# Mutational analysis of a nanobody designed against S100-A8

The target was protein S100-A8, with the sequence: MLTELEKALNSIIDVYHKYSLIKGNFHAVYRDDLKKLLETECPQYIRKKGADVWFKELDINTDGAVNFQEFLILVIKMGVAAHKKSHEESHKE

The starting nanobody, numbered sequentially rather than by an antibody scheme, was: QVQLQESGGGLVQAGDSLRLSCTTSGSGFIILASGWFRQAPGEEREFGASINSAGNTYYADSVKGRFTISRDNAKNTVYLQMNSLKAEDTAVYYCAAFVRLIGEPYQWRDYWGQGTQVTVSS

Co-folded model of the target and the binder:
Amino acid sequence: MLTELEKALNSIIDVYHKYSLIKGNFHAVYRDDLKKLLETECPQYIRKKGADVWFKELDINTDGAVNFQEFLILVIKMGVAAHKKSHEESHKE
Amino acid sequence: QVQLQESGGGLVQAGDSLRLSCTTSGSGFIILASGWFRQAPGEEREFGASINSAGNTYYADSVKGRFTISRDNAKNTVYLQMNSLKAEDTAVYYCAAFVRLIGEPYQWRDYWGQGTQVTVSS
């Protein structure tokens, strides 16, 4: 039986592979693939930073692709933001 | 158990063609993508070509237009047709498959062949 955390990790890994297997290296999410990932999988408060900004931030080794470790940086930032928002009310009208 | 076996390497002259084959054997897996990578002495292994489960292909710039990856699903075999070979194509060529093992928990695996030498003389 998988724990709840193990199930969550499998889901994160599945999301990564959905985009890393579109083309090229099996473990690479290219700039245009990252754009699709952001549009499909991420909430607006993450997407608003923009795909090019995210790509520059995530492609730490500057090889033109986001590997799984770099993708986890996005997941961490999403988690921190989501947790914070779950404790706050929106101040927008 | 998943095993990959390359064949078709050899010594050829510049301008020649060569076809590599990679057969995947075993059971209990789904192939999500297959590819060919190469490594020249003293260099990092580099991407050459890939084909995913939907049949979409992708090529490194250095081989685009000269190499063609294809797949025969009935034989679990992936091919690399290499045309207009150059001295700089000399390398050990590795096939790779990215699979998901059938069952729970989810297991994703890279499998690699042992490599086949391609040598292109001037």

All structures and effects on binding described here are a prediction model's presumably reasonable guesses, and none was measured.

## 1. Variant W108I

The starting nanobody served as the first parent sequence. The mutation W108I replaced a CDR3 tryptophan that lay against the target's helical residues N10, I13, D14 and H17. Predicted affinity was lower, and the parent was kept. The model could not place the variant reliably, so its contacts were unknown. Isoleucine was probably too small to cover the helix as the broad indole ring had.

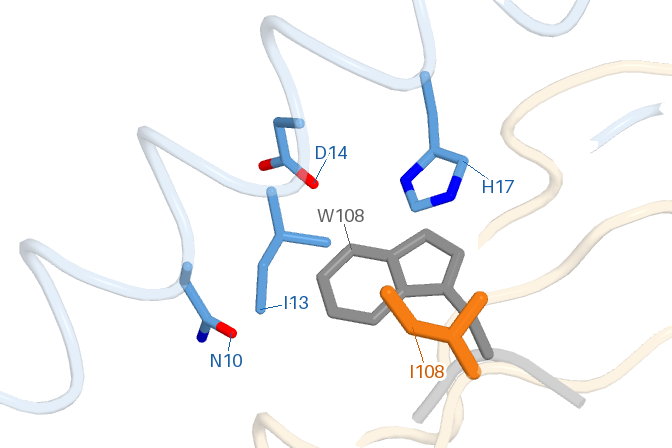
Close-up of W108I with target N10, I13, D14 and H17, showing the old side chain in gray, the new one in orange and the target's residues in blue. The close-ups each come from a single predicted structure, whose polar contacts are dashed; the text follows the consensus of the predictions, so the two can differ.

## 2. Variant T57I

T57I changed a CDR2 threonine that had no consistent contact with the target. The variant scored above the parent and became the new parent sequence. I57 made no lasting contact either, but nanobody A33 now met target L21, and nanobody A96 met target F26. Any benefit was presumably indirect, perhaps a shift in how the loops sat on these hydrophobic residues.

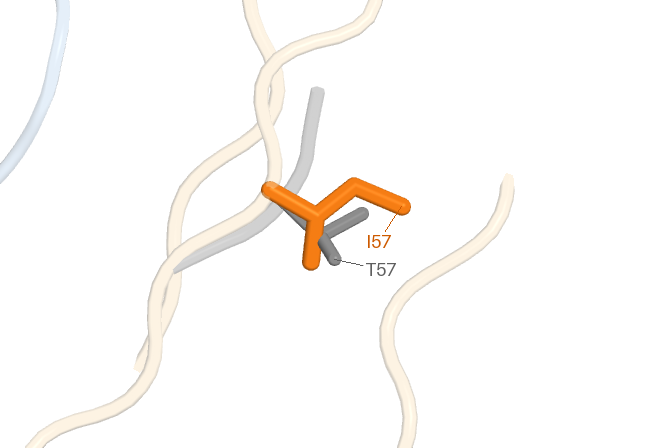
Close-up of T57I, with the old binder laid onto the new pose and no target residue near enough to be drawn.

## 3. Variant L32P

In CDR1, L32P substituted proline for a leucine resting on target L21. Predicted binding was weaker, and the mutation was dropped. P32 still touched L21, and CDR2 gained hydrogen bonds to the target backbone. However, nanobody A33 lost L21, and nanobody W108 lost a hydrogen bond to target H17 that was present in the parent. The short, rigid proline may have fitted this hydrophobic spot less well.

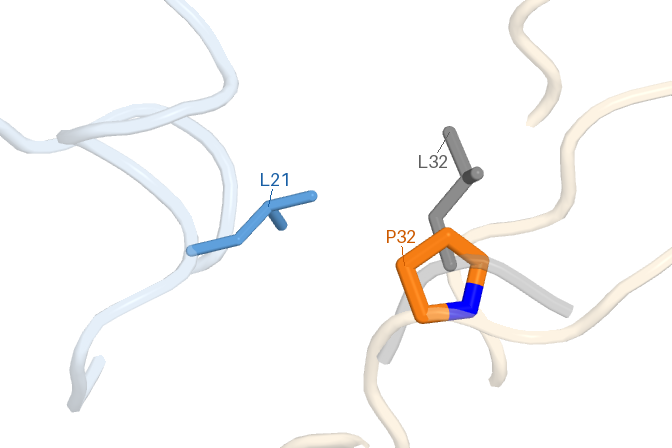
Close-up of L32P with target L21.

## 4. Variant L32F

L32F put an aromatic ring in place of the same leucine, next to target L21. This variant was predicted to bind more weakly than the parent, which was retained. F32 kept the L21 contact. Despite small gains elsewhere, nanobody A33 again lost L21, while nanobody W108 lost both target I13 and its hydrogen bond to H17. Shape therefore seemed to matter at position 32, beyond hydrophobicity alone.

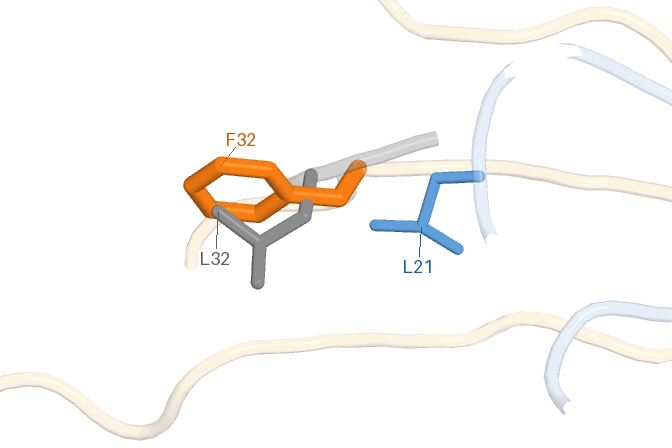
Close-up of L32F with target L21.

## 5. Variant S50G

S50G removed the side chain of a CDR2 serine that, in this parent, only grazed target I22, K23 and G24. The variant scored below the parent and was set aside. G50 remained marginally in contact with G24. Neighboring residues gained contacts, but nanobody A33 lost target L21 and nanobody W108 lost its bond to target H17. Glycine may have loosened the strand, and it left no hydroxyl to offer the target's loop.

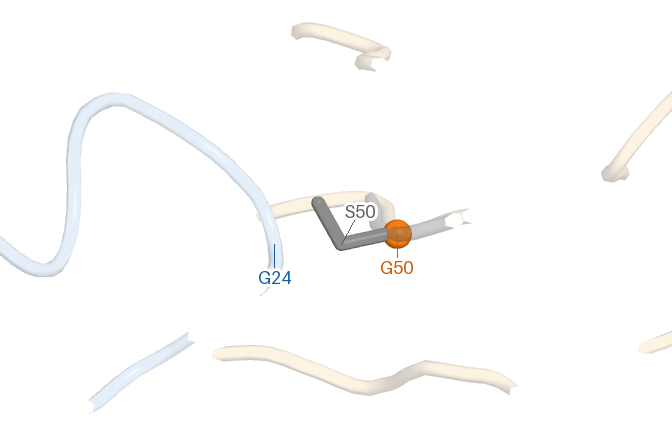
Close-up of S50G with target G24, the old binder laid onto the new pose.

## 6. Variant A33W

A33W enlarged a CDR1 alanine that sat against target L21 and F26. Predicted affinity was far lower, so alanine stayed. W33 touched the same residues, but F26 lost its contact with nanobody A96 and met nanobody D110 instead. The indole probably crowded a space suited to a methyl group, changing how F26 was seated.

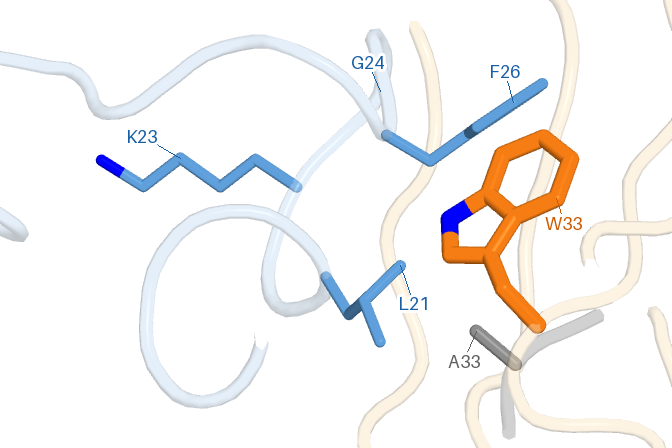
Close-up of A33W with target L21, K23, G24 and F26.

## 7. Variant A33E, P105V, W108T

This variant combined A33E in CDR1 with P105V and W108T in CDR3. In the parent, A33 touched target L21 and F26, P105 brushed target L2, and W108 covered target I13 and H17, hydrogen bonding to the latter. Predicted binding was much weaker, and none of the mutations was kept. No dependable complex emerged. A charge beside hydrophobic residues and the loss of the indole were both plausible causes, but they could not be separated.

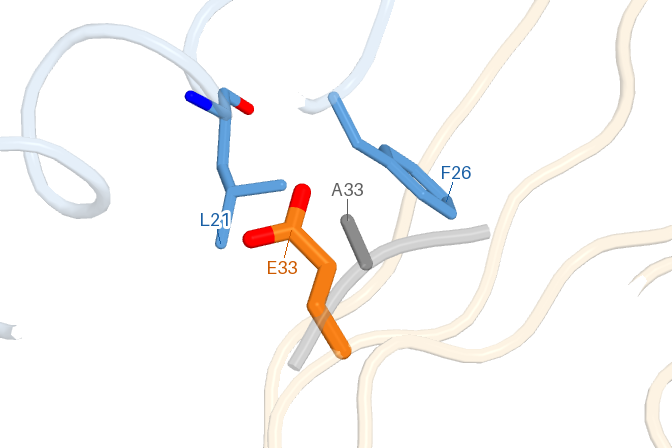
Close-up of A33E with target L21 and F26.

## 8. Variant D110L

D110L replaced a CDR3 aspartate that lay against target H27 and hydrogen bonded to it. The variant was predicted to bind more weakly and was discarded. L110 contacted target F26 instead of H27, and nanobody A96 lost F26. Leucine cannot accept a hydrogen bond through its side chain, and the new hydrophobic contact apparently did not make up for the polar one.

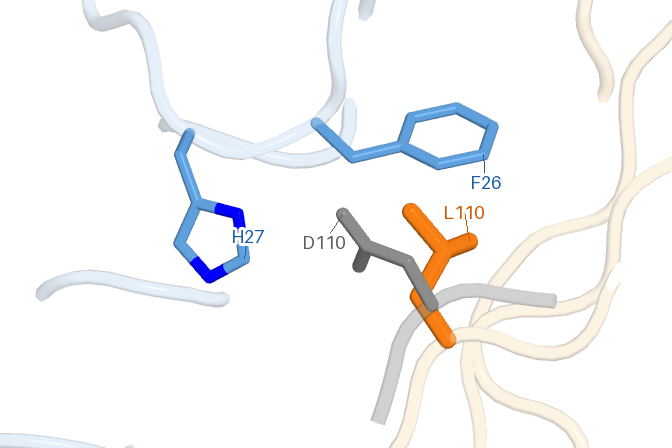
Close-up of D110L with target F26 and H27.

## 9. Variant A96V, F98I, W108T

A96V, F98I and W108T were made together in CDR3. A96 had touched target F26, F98 had bridged target H17, L21, F26 and H27, and W108 had engaged target I13 and H17. The variant scored far below the parent, which remained in place. Its position on the target was too uncertain to assign contacts. Removing both aromatic rings probably took away much of the binding surface, although no single mutation could be blamed.

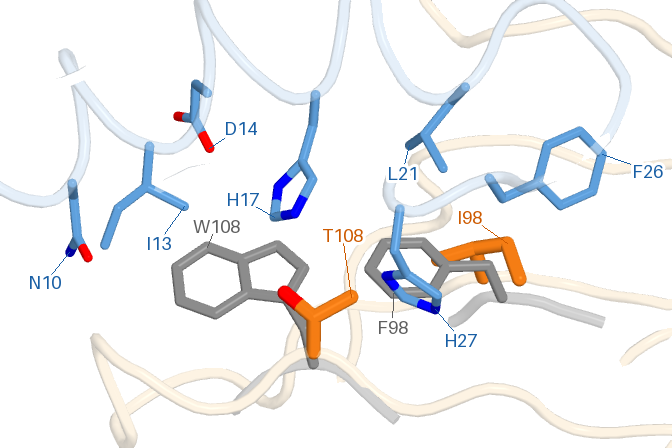
Close-up of F98I and W108T with target N10, I13, D14, H17, L21, F26 and H27.

## 10. Variant W108Y

W108Y exchanged one aromatic residue for another where tryptophan had covered target I13 and H17 and hydrogen bonded to H17. Predicted affinity was lower, and tryptophan was retained. Y108 still lay on I13 and H17, but its hydrogen bond went to target D14. As with isoleucine, the result suggested that a smaller side chain could not fully replace the indole, even when it was aromatic.

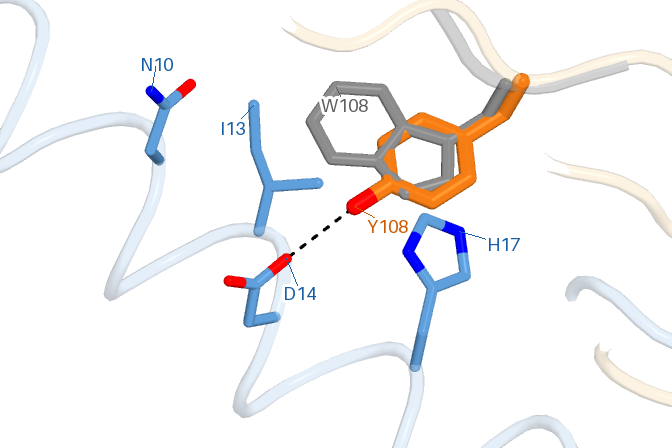
Close-up of W108Y with target N10, I13, D14 and H17.

## 11. Variant L32W

L32W introduced the largest side chain at the CDR1 leucine that contacted target L21. Predicted binding was weaker than that of the parent, which was kept. W32 reached target H17 as well as L21, but nanobody W108 lost its hydrogen bond to H17. Proline and phenylalanine had cost the same bond, suggesting that leucine fitted here without disturbing the neighboring CDR3 contact.

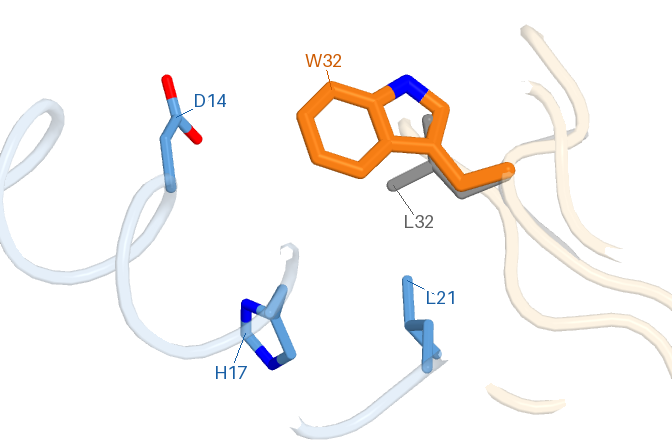
Close-up of L32W with target D14, H17 and L21.

## 12. Variant G35P

G35P altered a glycine at the end of CDR1 that made only glancing contact with target F26. The variant was predicted to bind far more weakly and was not carried forward. P35 pressed against F26, as did nanobody D110. These added contacts did not explain the loss, but proline may have distorted the strand or filled space that the F26 ring needed.

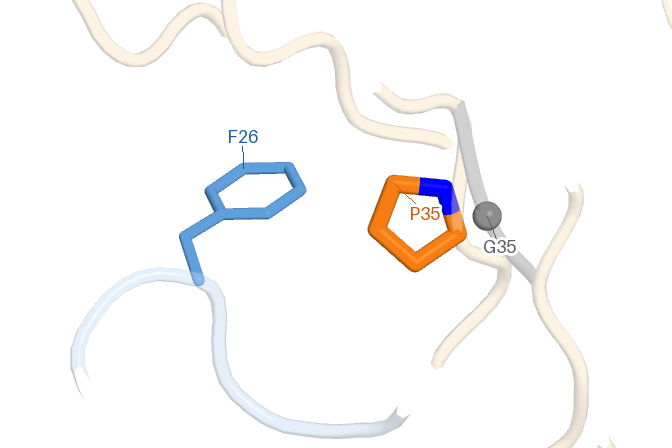
Close-up of G35P with target F26.

## 13. Variant Y58G

Y58G removed a CDR2 tyrosine side chain that rested against target K23. Predicted affinity was higher, and this variant, carrying T57I and Y58G, became the parent sequence. G58 only skimmed target I22 and K23, and no other contacts changed. The contacts did not account for the gain, though losing the ring may have relieved crowding by the target's loop.

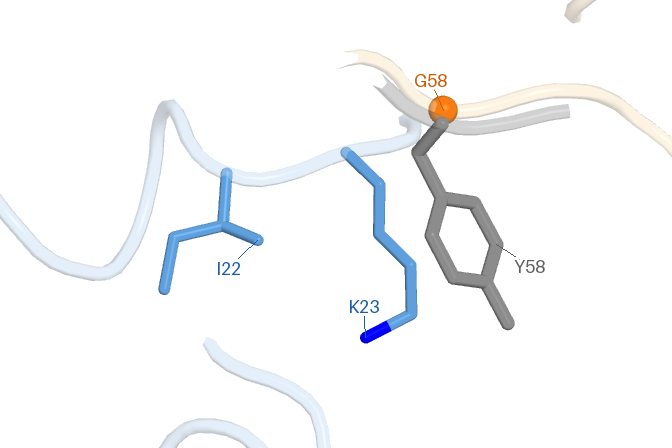
Close-up of Y58G with target I22 and K23.

## 14. Variant N52K

N52K replaced a CDR2 asparagine that touched target L21 and hydrogen bonded to its backbone. The variant scored far below the parent and was dropped. K52 lay against target L21 and I22 without that bond. Nanobody A96 also lost target F26, E104 lost target L2, and W108 lost its bond to target H17. The short amide probably secured the end of the helix in a way that a long, charged lysine could not.

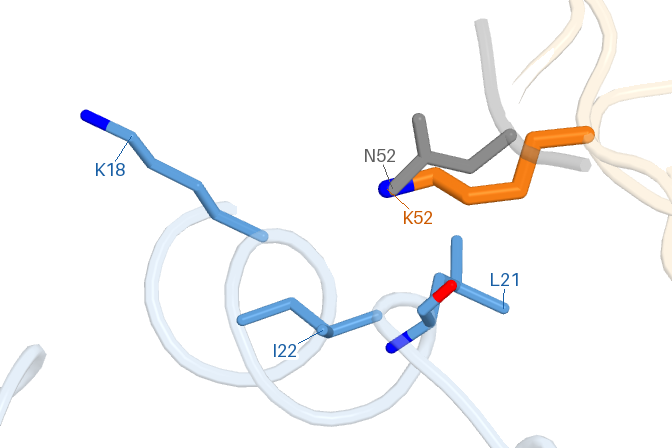
Close-up of N52K with target K18, L21 and I22.

## 15. Variant S34L

S34L changed a CDR1 serine at the fringe of target F26. Predicted affinity was essentially unchanged, and the parent was kept. L34 was no more engaged with F26 than serine had been. This side chain probably pointed away from the target, so its added hydrophobic surface went unused.

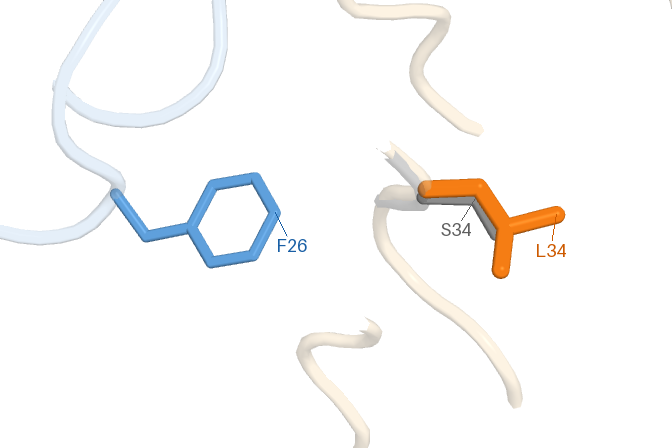
Close-up of S34L with target F26.

## 16. Variant A54D, A97I, Y106H

This variant combined A54D in CDR2 with A97I and Y106H in CDR3. A54 had no persistent target contact, A97 grazed target F26, and Y106 lay against target N10. Predicted binding was stronger, and all three mutations entered the parent sequence.

D54 and I97 engaged the target no more than their predecessors, whereas H106 kept N10 and added a hydrogen bond to target D14. Nanobody F37 gained target F26, and nanobody S50 now touched target G24 and bonded to its backbone. The nanobody's A33, E104 and W108 lost target L21, L2 and I13, respectively. The new hydrogen bonds offered a plausible explanation, but no mutation was tested alone.

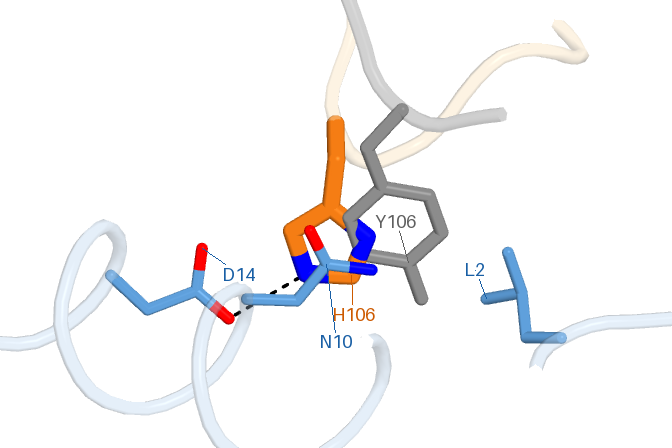
Close-up of Y106H with target L2, N10 and D14.

## 17. Variant W108T

W108T was made on its own in the new parent, where the tryptophan lay against target H17. The variant was predicted to bind more weakly, so W108 stayed. T108 hardly reached H17. Nanobody N56 gained target I22, while framework residue F37 lost target N25. Like isoleucine and tyrosine, threonine presumably offered the helix too little surface.

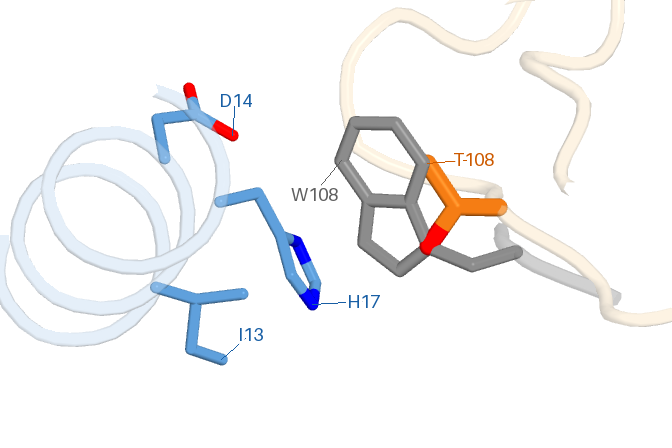
Close-up of W108T with target I13, D14 and H17.

## 18. Variant S50A

S50A removed the hydroxyl of the CDR2 serine, which by now touched target G24 and hydrogen bonded to its backbone. Predicted affinity was much lower, and serine was retained. A50 lost G24 and only brushed target F26. Nanobody N52 also lost a bond to the backbone of target I22, although nanobody W108 regained target I13. Together with S50G, this suggested that the hydroxyl helped hold CDR2 against the target's loop.

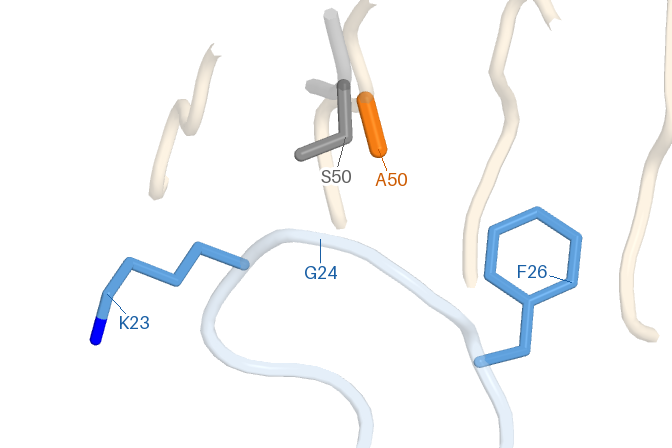
Close-up of S50A with target K23, G24 and F26.

## 19. Variant L32E, S34L, G58A

L32E and S34L in CDR1 were combined with G58A in CDR2. L32 had rested on target L21, while S34 and G58 had lightly touched target F26 and K23, respectively. The variant scored far below the parent and was discarded.

E32 still met L21, L34 stayed peripheral, and A58 came against K23. Nanobody W108 even gained hydrogen bonds to target D14 and H17. S34L had been neutral in an earlier parent, so the likelier causes were a charge beside L21 or renewed crowding at K23, but neither was isolated.

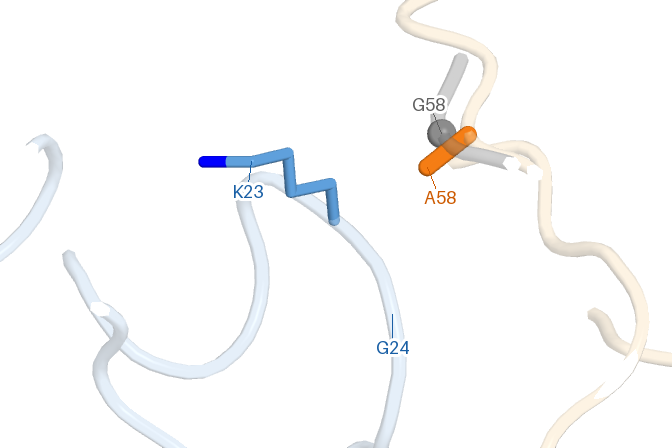
Close-up of G58A with target K23 and G24.

## The final design

The best design was variant 16, which carried A54D, T57I, Y58G, A97I and Y106H. It was predicted to bind far more tightly than the starting nanobody, and its interface was modelled with confidence.

Its sequence was: QVQLQESGGGLVQAGDSLRLSCTTSGSGFIILASGWFRQAPGEEREFGASINSDGNIGYADSVKGRFTISRDNAKNTVYLQMNSLKAEDTAVYYCAIFVRLIGEPHQWRDYWGQGTQVTVSS

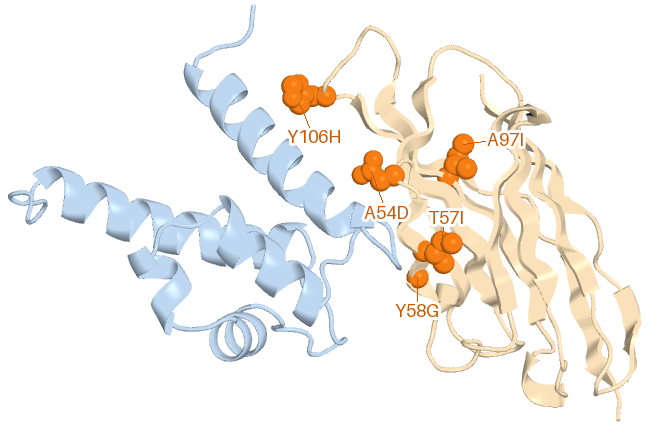
The final complex, with the target in pale blue, the binder in pale orange and the side chains that differ from the start as orange spheres.

## What the predictions favor on S100-A8

The predictions favored a close hydrophobic fit around target L21 and F26. On the nanobody, this meant leucine at 32, small residues at 33 and 35, and a lining of F37, A96 and F98. F98 also reached target H17 and H27, although it was never mutated alone. Along the target's helix, tryptophan at nanobody position 108 was preferred to every replacement tried.

Short polar side chains were favored around this core. Nanobody S50 and N52 bonded to the target backbone at G24 and at L21 and I22, respectively, and nanobody D110 paired with target H27. Nanobody H106 bonded to target D14, though its separate contribution was unknown. Glycine at nanobody position 58 was preferred to tyrosine beside target K23, and isoleucine at 57 appeared to help indirectly.

The changes to avoid were bulk at nanobody positions 32 and 33, proline at 32 or 35, a smaller residue at 108, and loss of the hydrogen-bonding groups at 50, 52 or 110. Glutamate near target L21 was also suspect, but was tested only alongside other mutations. Added contacts did not by themselves raise predicted affinity, and the better designs all left the hydrophobic core residues and these polar anchors in place.